# Fitting an antibody to cold shock protein A

The antibody Fv studied here covers a mixed surface on a bacterial target, probable cold shock protein A: strands bearing aromatic and acidic side chains, a short helix, and loops carrying lysine and arginine. All structures and binding outcomes below are computer predictions rather than measurements.

Target sequence: MAHGTVKWFDSKKGFGFITADDGGPDVFVDYTEVEGSGFRSLEEGQRVRFDIRRAKAGPEARGVQILR

Starting design: VH: QVQLVESGGGVVRPGRSLRLSCAASGFTFRRHEMNWVRQAPGKGLEWVAYISLRGNEKYYRDSVKGRFTISRDDSKNTLYLQMNSLRTEDTAVYYCARRGRLRTAIILILEGLDVWGLGTTVTVSS VL: DIVMTQSPLSLSVTPGEPASISCRSSQSLLYSDGDYVLDWYLQKPGHSPQLLIYLASNRFSGVPDRFSGSGSGTEYTLKISRVEAEDVGVYYCMQLGEFPYTFGQGTKLEIK

The predicted pose of the binder on its target:
């Protein structure tokens, strides 16, 4: 379980990147990994927690939850 | 394996309706913008319609606006084209096509139409 | 609407020789927000179209390196350095910069 801050997210294209707290490479996030029942989106500066999956092009976020 | 399969084509008289379906498999359908492209017999390719990955933006070529409706059902991995008030000039092979995505370490690049179905034939004649 | 004009409309090439296909757009396809908007497709006889080049110059995965794309503004070119028998078909350029998306009229490539 990792924590980070949303670096940017394009709501129309449905993807963005998270700056991880541990200083690793930026983590890719697809809107389909954003948890919730409504419109799945993120905004720059949101605090999030997530799992990291290693992929060919770099780390990807899974199960992204917005922290309050 | 990544695949698109169209169905629902047929022979109909002008003024009738048809509904085309495009079944997607081998990829996460809801992550891709989708398009319909058609090709009249002996003619070139003609773009028909677009739907955004979330389904909330739709665009059409002028000659089909108000008659055709593109839609998607992400729970069924299926793209649709409802074709009403069909005309003889709508006679074509209809392809569904996926907009490709290439992830790099720092960005996602939208590619061209990287996966096409085999097409389904629509014939509109008296 | 952006009109895409291909030339030549038909091309007959000896195997092993180069081929060049031009595509002209009625307005610039270079967008300041970083989107690249010109693709090249090949439709082999009896098949669906297949992507060759996207964003004017990027080869799609699995496309042989004898295919290359170039251009800017309103002028774009697809080159085949050494034509092979499997390259026969109709080549289309397509702009995806603004709706409605539009294709060129196609260039039929044949082997002499």

Numbering is sequential along each chain, and antibody residues are marked heavy or light. Each design is built on the current lead, initially the starting design, and compared with it.

## The aromatic strands and neighbouring loops

Would the antibody bind better or worse after heavy R103N, in CDR-H3? Far worse, the prediction says. The arginine lies against target Phe28, Ala57 and Gly58, hydrogen-bonds to the backbone of Gly58 and Pro59, and forms a salt bridge with Glu60. Asparagine yields no reliable pose, probably because it lacks the reach and charge for these contacts.

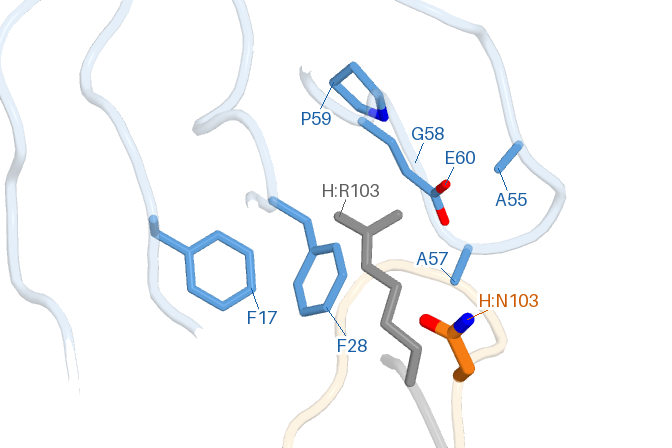
Heavy R103N is overlaid on the earlier pose near target Phe28 and Glu60, with the old side chain gray, the new one orange and target residues blue. The close-ups each come from a single predicted structure, whose polar contacts are dashed; the description keeps to bonds found in a majority of the models.

Would you keep or drop heavy L53I, in CDR-H2? Drop it; predicted binding suffers. Leucine rests against target Lys13 and Tyr31, whereas the isoleucine design cannot be placed with confidence. These side chains are equal in size, so branching nearer the backbone may spoil the fit.

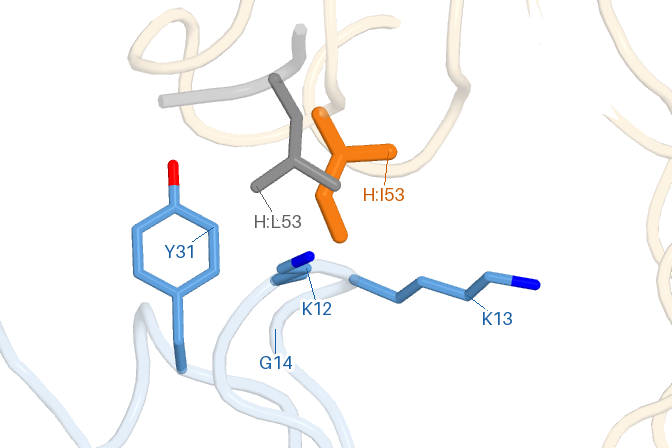
Heavy L53I is shown with target Lys13 and Tyr31.

How is binding affected by heavy L108R, in CDR-H3? Very negatively, as modelled. Leucine contacts the rings of target Phe15 and Phe28. The arginine design has no dependable pose, plausibly because burying a charge on this nonpolar patch is costly.

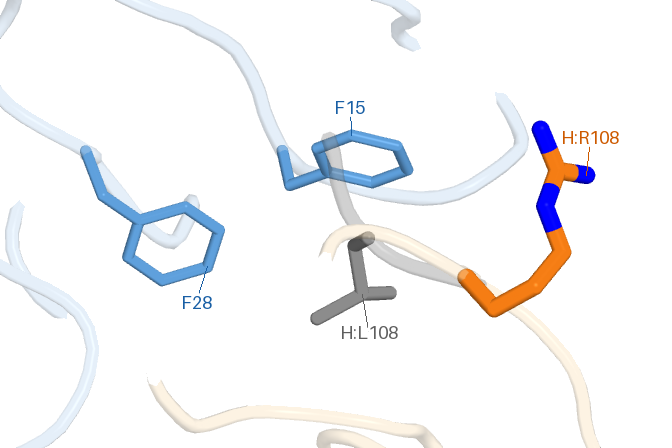
Heavy L108R is overlaid on the earlier pose beside target Phe15 and Phe28.

Does heavy R54Q, in CDR-H2, hurt or help? It helps predicted binding, and this design becomes the current lead. Glutamine gives up arginine's hydrogen bond to the target Ser11 backbone but keeps the one to the Arg40 backbone. It still lies against target Tyr31 and Phe39, and now against Arg40 too. Elsewhere, heavy Asn56 gains contact with target Phe39, while heavy Ile107 loses contact with target Trp8. A neutral amide may sit more comfortably beside the positive target Arg40.

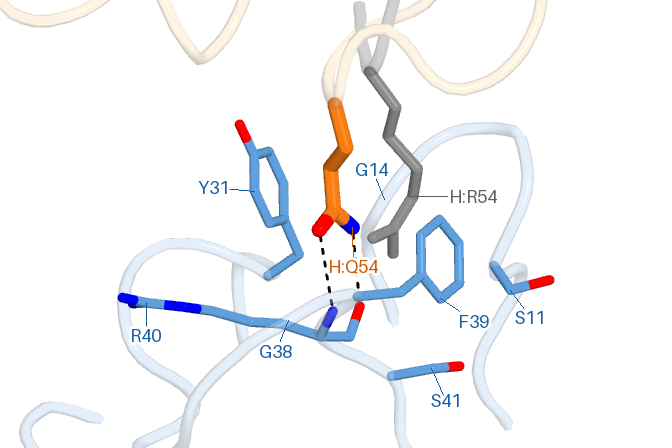
Heavy R54Q is shown with target Ser11, Tyr31, Phe39 and Arg40.

Would binding be better or worse after heavy R103P? Much worse, by prediction. Proline cannot reproduce arginine's salt bridge to target Glu60 or its hydrogen bonds, and it may also distort CDR-H3. No convincing pose emerges.

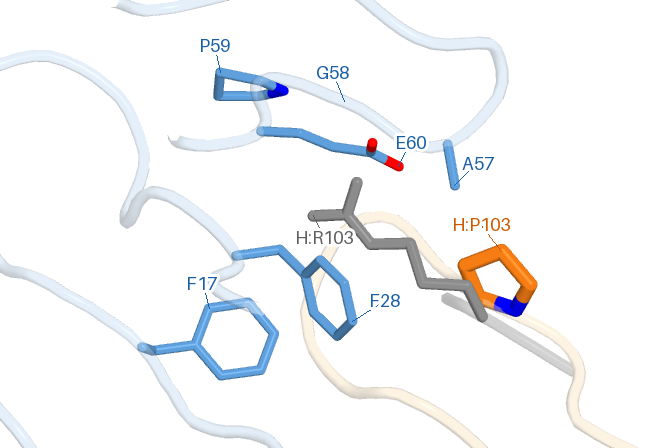
Heavy R103P is shown with target Phe28, Gly58 and Glu60.

## Around target Asp30 and Tyr31

Would you keep or drop heavy R101Y, in CDR-H3? Drop it; computed binding falls sharply. Arginine forms a salt bridge with target Asp30, which a neutral ring cannot replace. That is a likely cause, though the new pose is uncertain.

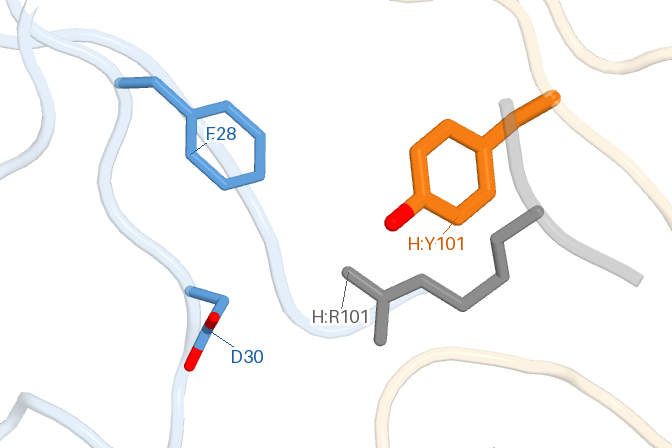
Heavy R101Y is shown with target Phe28 and Asp30.

How does heavy Q54I affect binding? It is predicted to weaken it greatly. Glutamine combines packing with a hydrogen bond to the target Arg40 backbone. Isoleucine's branched, nonpolar side chain offers no such bond, which may be why the design finds no settled pose.

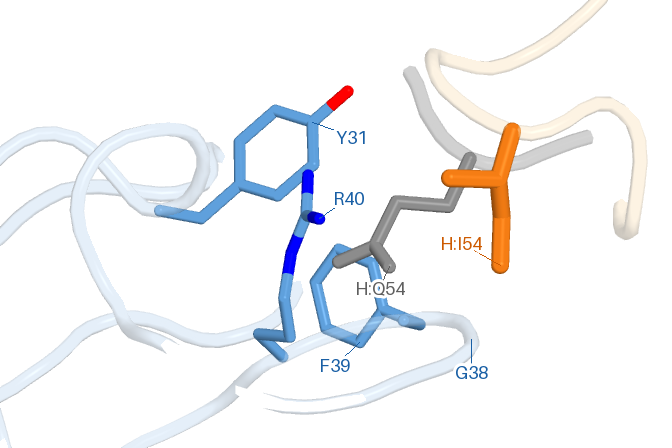
Heavy Q54I is shown with target Tyr31, Phe39 and Arg40.

Does heavy L53T hurt or help? It hurts badly in the prediction. Threonine retains leucine's contact with target Tyr31 but loses Lys13. Heavy Glu57 now leans on target Lys12, and heavy Ala105 gains a backbone hydrogen bond with target Ala57. However, heavy Arg103 loses its salt bridge to target Glu60, and heavy Ile107 no longer rests on target Phe15. The smaller side chain seems to shift the wider interface.

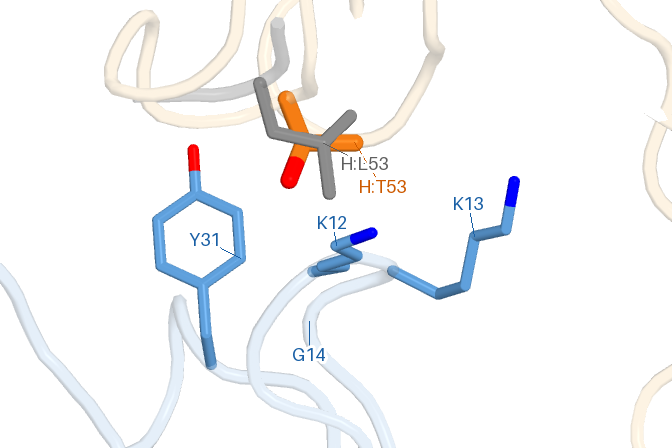
Heavy L53T is shown with target Lys12, Lys13 and Tyr31.

Would the antibody bind better or worse with heavy Q54S? It is expected to bind far worse. Serine is polar but probably too short to cover target Tyr31, Phe39 and Arg40 as glutamine does. There is no trustworthy pose to confirm this.

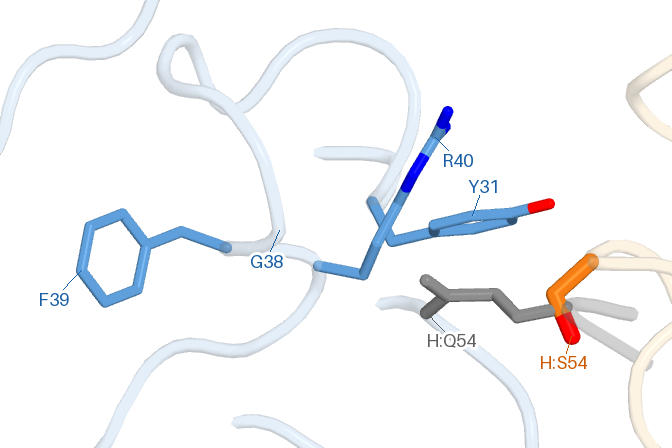
Heavy Q54S is shown with target Tyr31, Phe39 and Arg40.

## CDR-H3 on the aromatic face

Would you keep or drop heavy R103H? Drop it; predicted binding suffers severely. Histidine is shorter than arginine and mostly uncharged, so it is unlikely to span target Phe28 and pair with Glu60. Its own contacts remain unresolved.

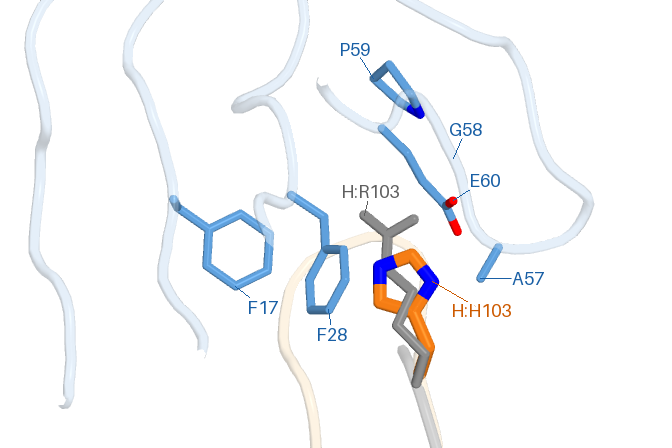
Heavy R103H is shown with target Phe28, Pro59 and Glu60.

How is binding affected by heavy I107T? Very positively, as computed, and this design becomes the current lead. Isoleucine presses on target Phe15, while threonine only grazes Phe15 and Phe17. The contacts do not explain the gain, although a smaller, polar residue might suit the loop's shape or exposure to water.

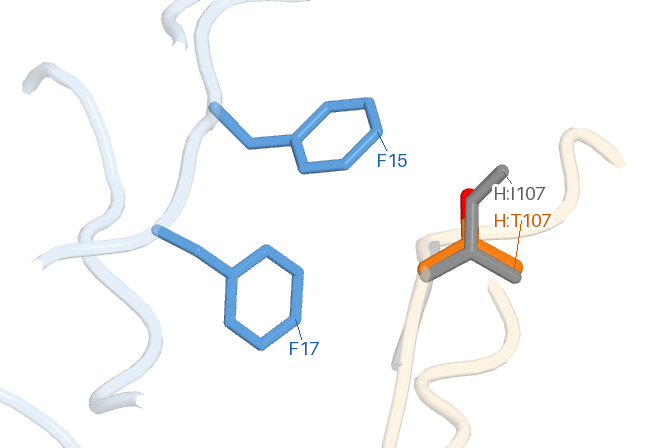
Heavy I107T is shown with target Phe15 and Phe17.

Does heavy I106R hurt or help? Neither; predicted binding is about the same, and the substitution is not carried forward. Both side chains merely brush target Trp8 and Phe17, which may explain why such different chemistry matters so little.

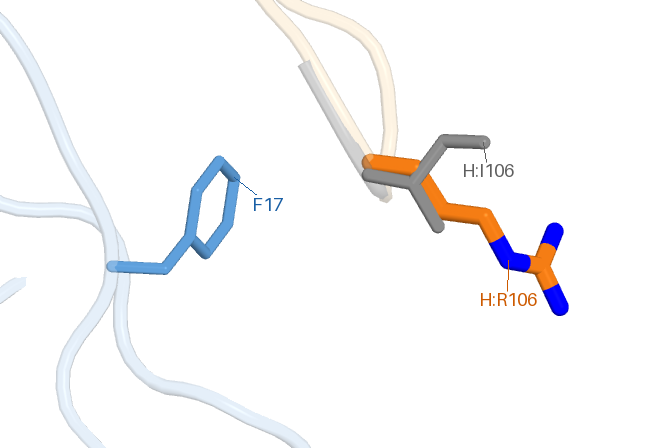
Heavy I106R is shown with target Phe17.

## The short helix and its charged neighbours

Would binding be better or worse after heavy Q54R? Worse, according to the prediction. Restoring arginine recovers the hydrogen bond to the target Ser11 backbone but gives up packing against target Arg40, and heavy Asn56 loses target Phe39. This again suggests that a neutral amide suits the site better.

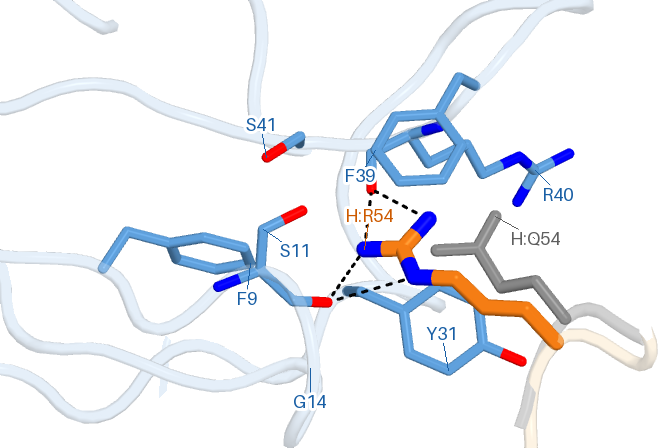
Heavy Q54R is shown with target Ser11, Phe39 and Arg40.

Would you keep or drop heavy R101L? Drop it; modelled binding is much weaker. Leucine loses the salt bridge to target Asp30 and finds no lasting contact. Heavy Arg31 also loses its hydrogen bond to target Thr32 and its salt bridge to target Glu33, so heavy Arg101 may help hold that region in place.

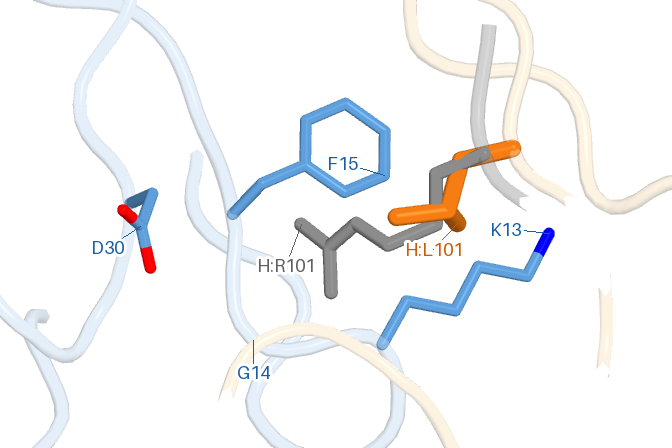
Heavy R101L is shown with target Phe15 and Asp30.

How does heavy R31G, in CDR-H1, affect binding? Negatively, in the prediction. Arginine lies against target Asp30, forms salt bridges with it and Glu33, and hydrogen-bonds to Thr32. Glycine only skims target Tyr31, so the loss of this polar network is the likely cause.

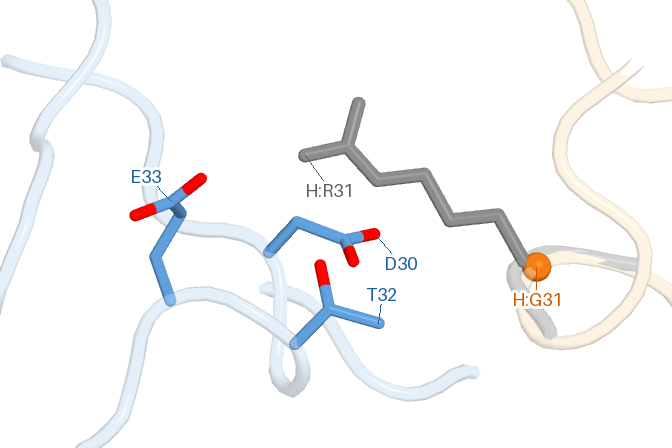
Heavy R31G is shown with target Asp30, Thr32 and Glu33.

Does heavy R101G hurt or help? It greatly hurts computed binding. Glycine removes the side chain that pairs with target Asp30 and may also loosen CDR-H3. The resulting complex is poorly defined.

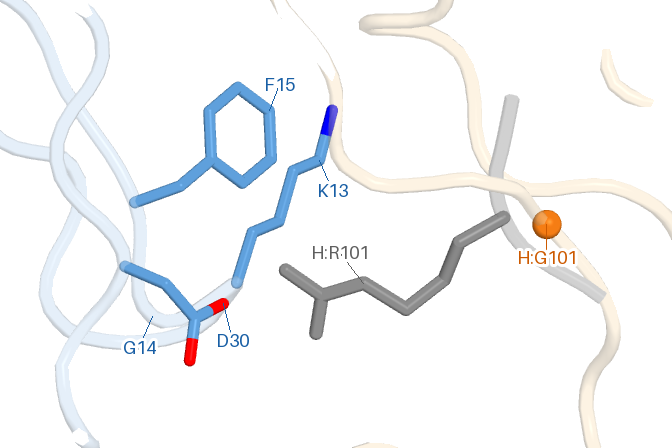
Heavy R101G is shown with target Phe15 and Asp30.

Would the antibody bind better or worse after heavy R30A, in CDR-H1? Better, by prediction, and this design becomes the current lead. The arginine touches target Thr32 but places its positive charge near target Arg40. Alanine gives up that contact and keeps the backbone hydrogen bond to target Tyr31. Relief from repulsion probably outweighs the lost packing.

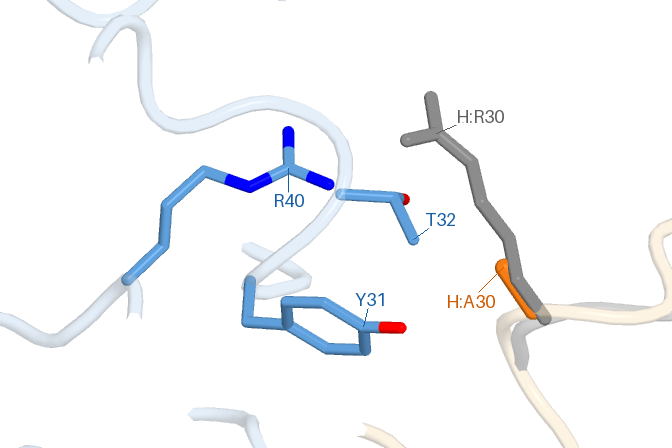
Heavy R30A is shown with target Tyr31, Thr32 and Arg40.

Would you keep or drop heavy R101N? Drop it; predicted binding declines. Arginine's salt bridge to target Asp30 disappears, and asparagine makes no consistent contact. Polarity alone appears unable to replace charge and reach.

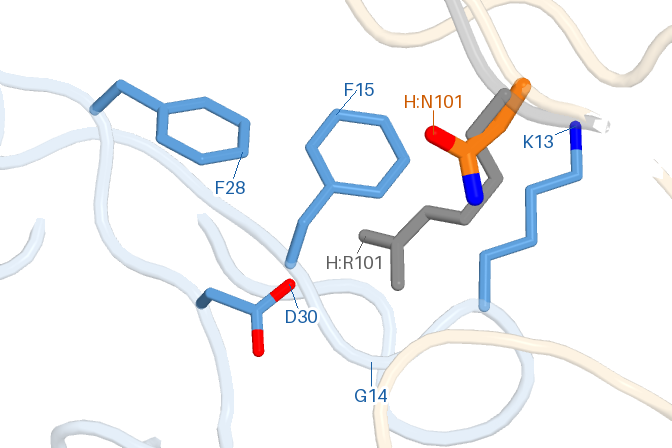
Heavy R101N is shown with target Phe28 and Asp30.

## The whole interface

The best design carries heavy R30A, R54Q and I107T. It is predicted to bind far better than the starting design, and its interface is modelled with confidence.

Final design: VH: QVQLVESGGGVVRPGRSLRLSCAASGFTFARHEMNWVRQAPGKGLEWVAYISLQGNEKYYRDSVKGRFTISRDDSKNTLYLQMNSLRTEDTAVYYCARRGRLRTAITLILEGLDVWGLGTTVTVSS VL: DIVMTQSPLSLSVTPGEPASISCRSSQSLLYSDGDYVLDWYLQKPGHSPQLLIYLASNRFSGVPDRFSGSGSGTEYTLKISRVEAEDVGVYYCMQLGEFPYTFGQGTKLEIK

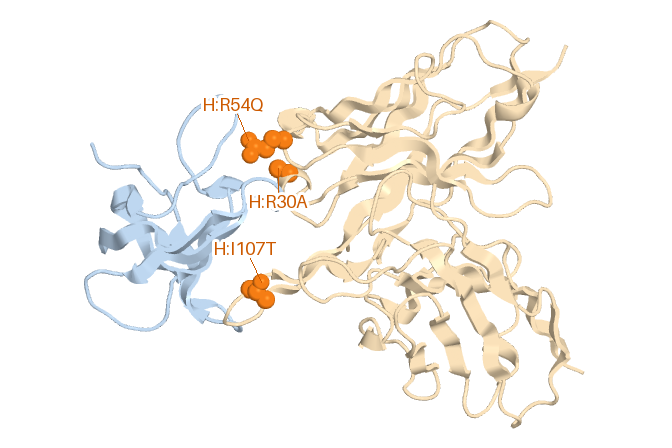
The final complex shows the target in pale blue and the antibody in pale orange, with the side chains of heavy R30A, R54Q and I107T as orange spheres.

The predictions favor arginine where the target offers an acidic partner: heavy Arg31 at target Asp30 and Glu33, heavy Arg101 at target Asp30, and heavy Arg103 at target Glu60. They favor leucine at heavy 53, against target Lys13 and Tyr31, and at heavy 108, against target Phe15 and Phe28. Target Lys13 also meets heavy Leu110 and forms a salt bridge with light Asp33, though neither position is varied here.

Near target Arg40, the predictions prefer neutral residues: alanine at heavy 30, where the backbone makes the hydrogen bond, and glutamine at heavy 54, where both length and polarity seem to matter. Threonine is preferred to isoleucine at heavy 107, while heavy 106 accepts isoleucine or arginine.

The changes to avoid, on these predictions, are replacing the salt-bridging arginines, putting isoleucine or threonine at heavy 53, using isoleucine or serine at heavy 54, and placing positive charge at heavy 108 or beside target Arg40.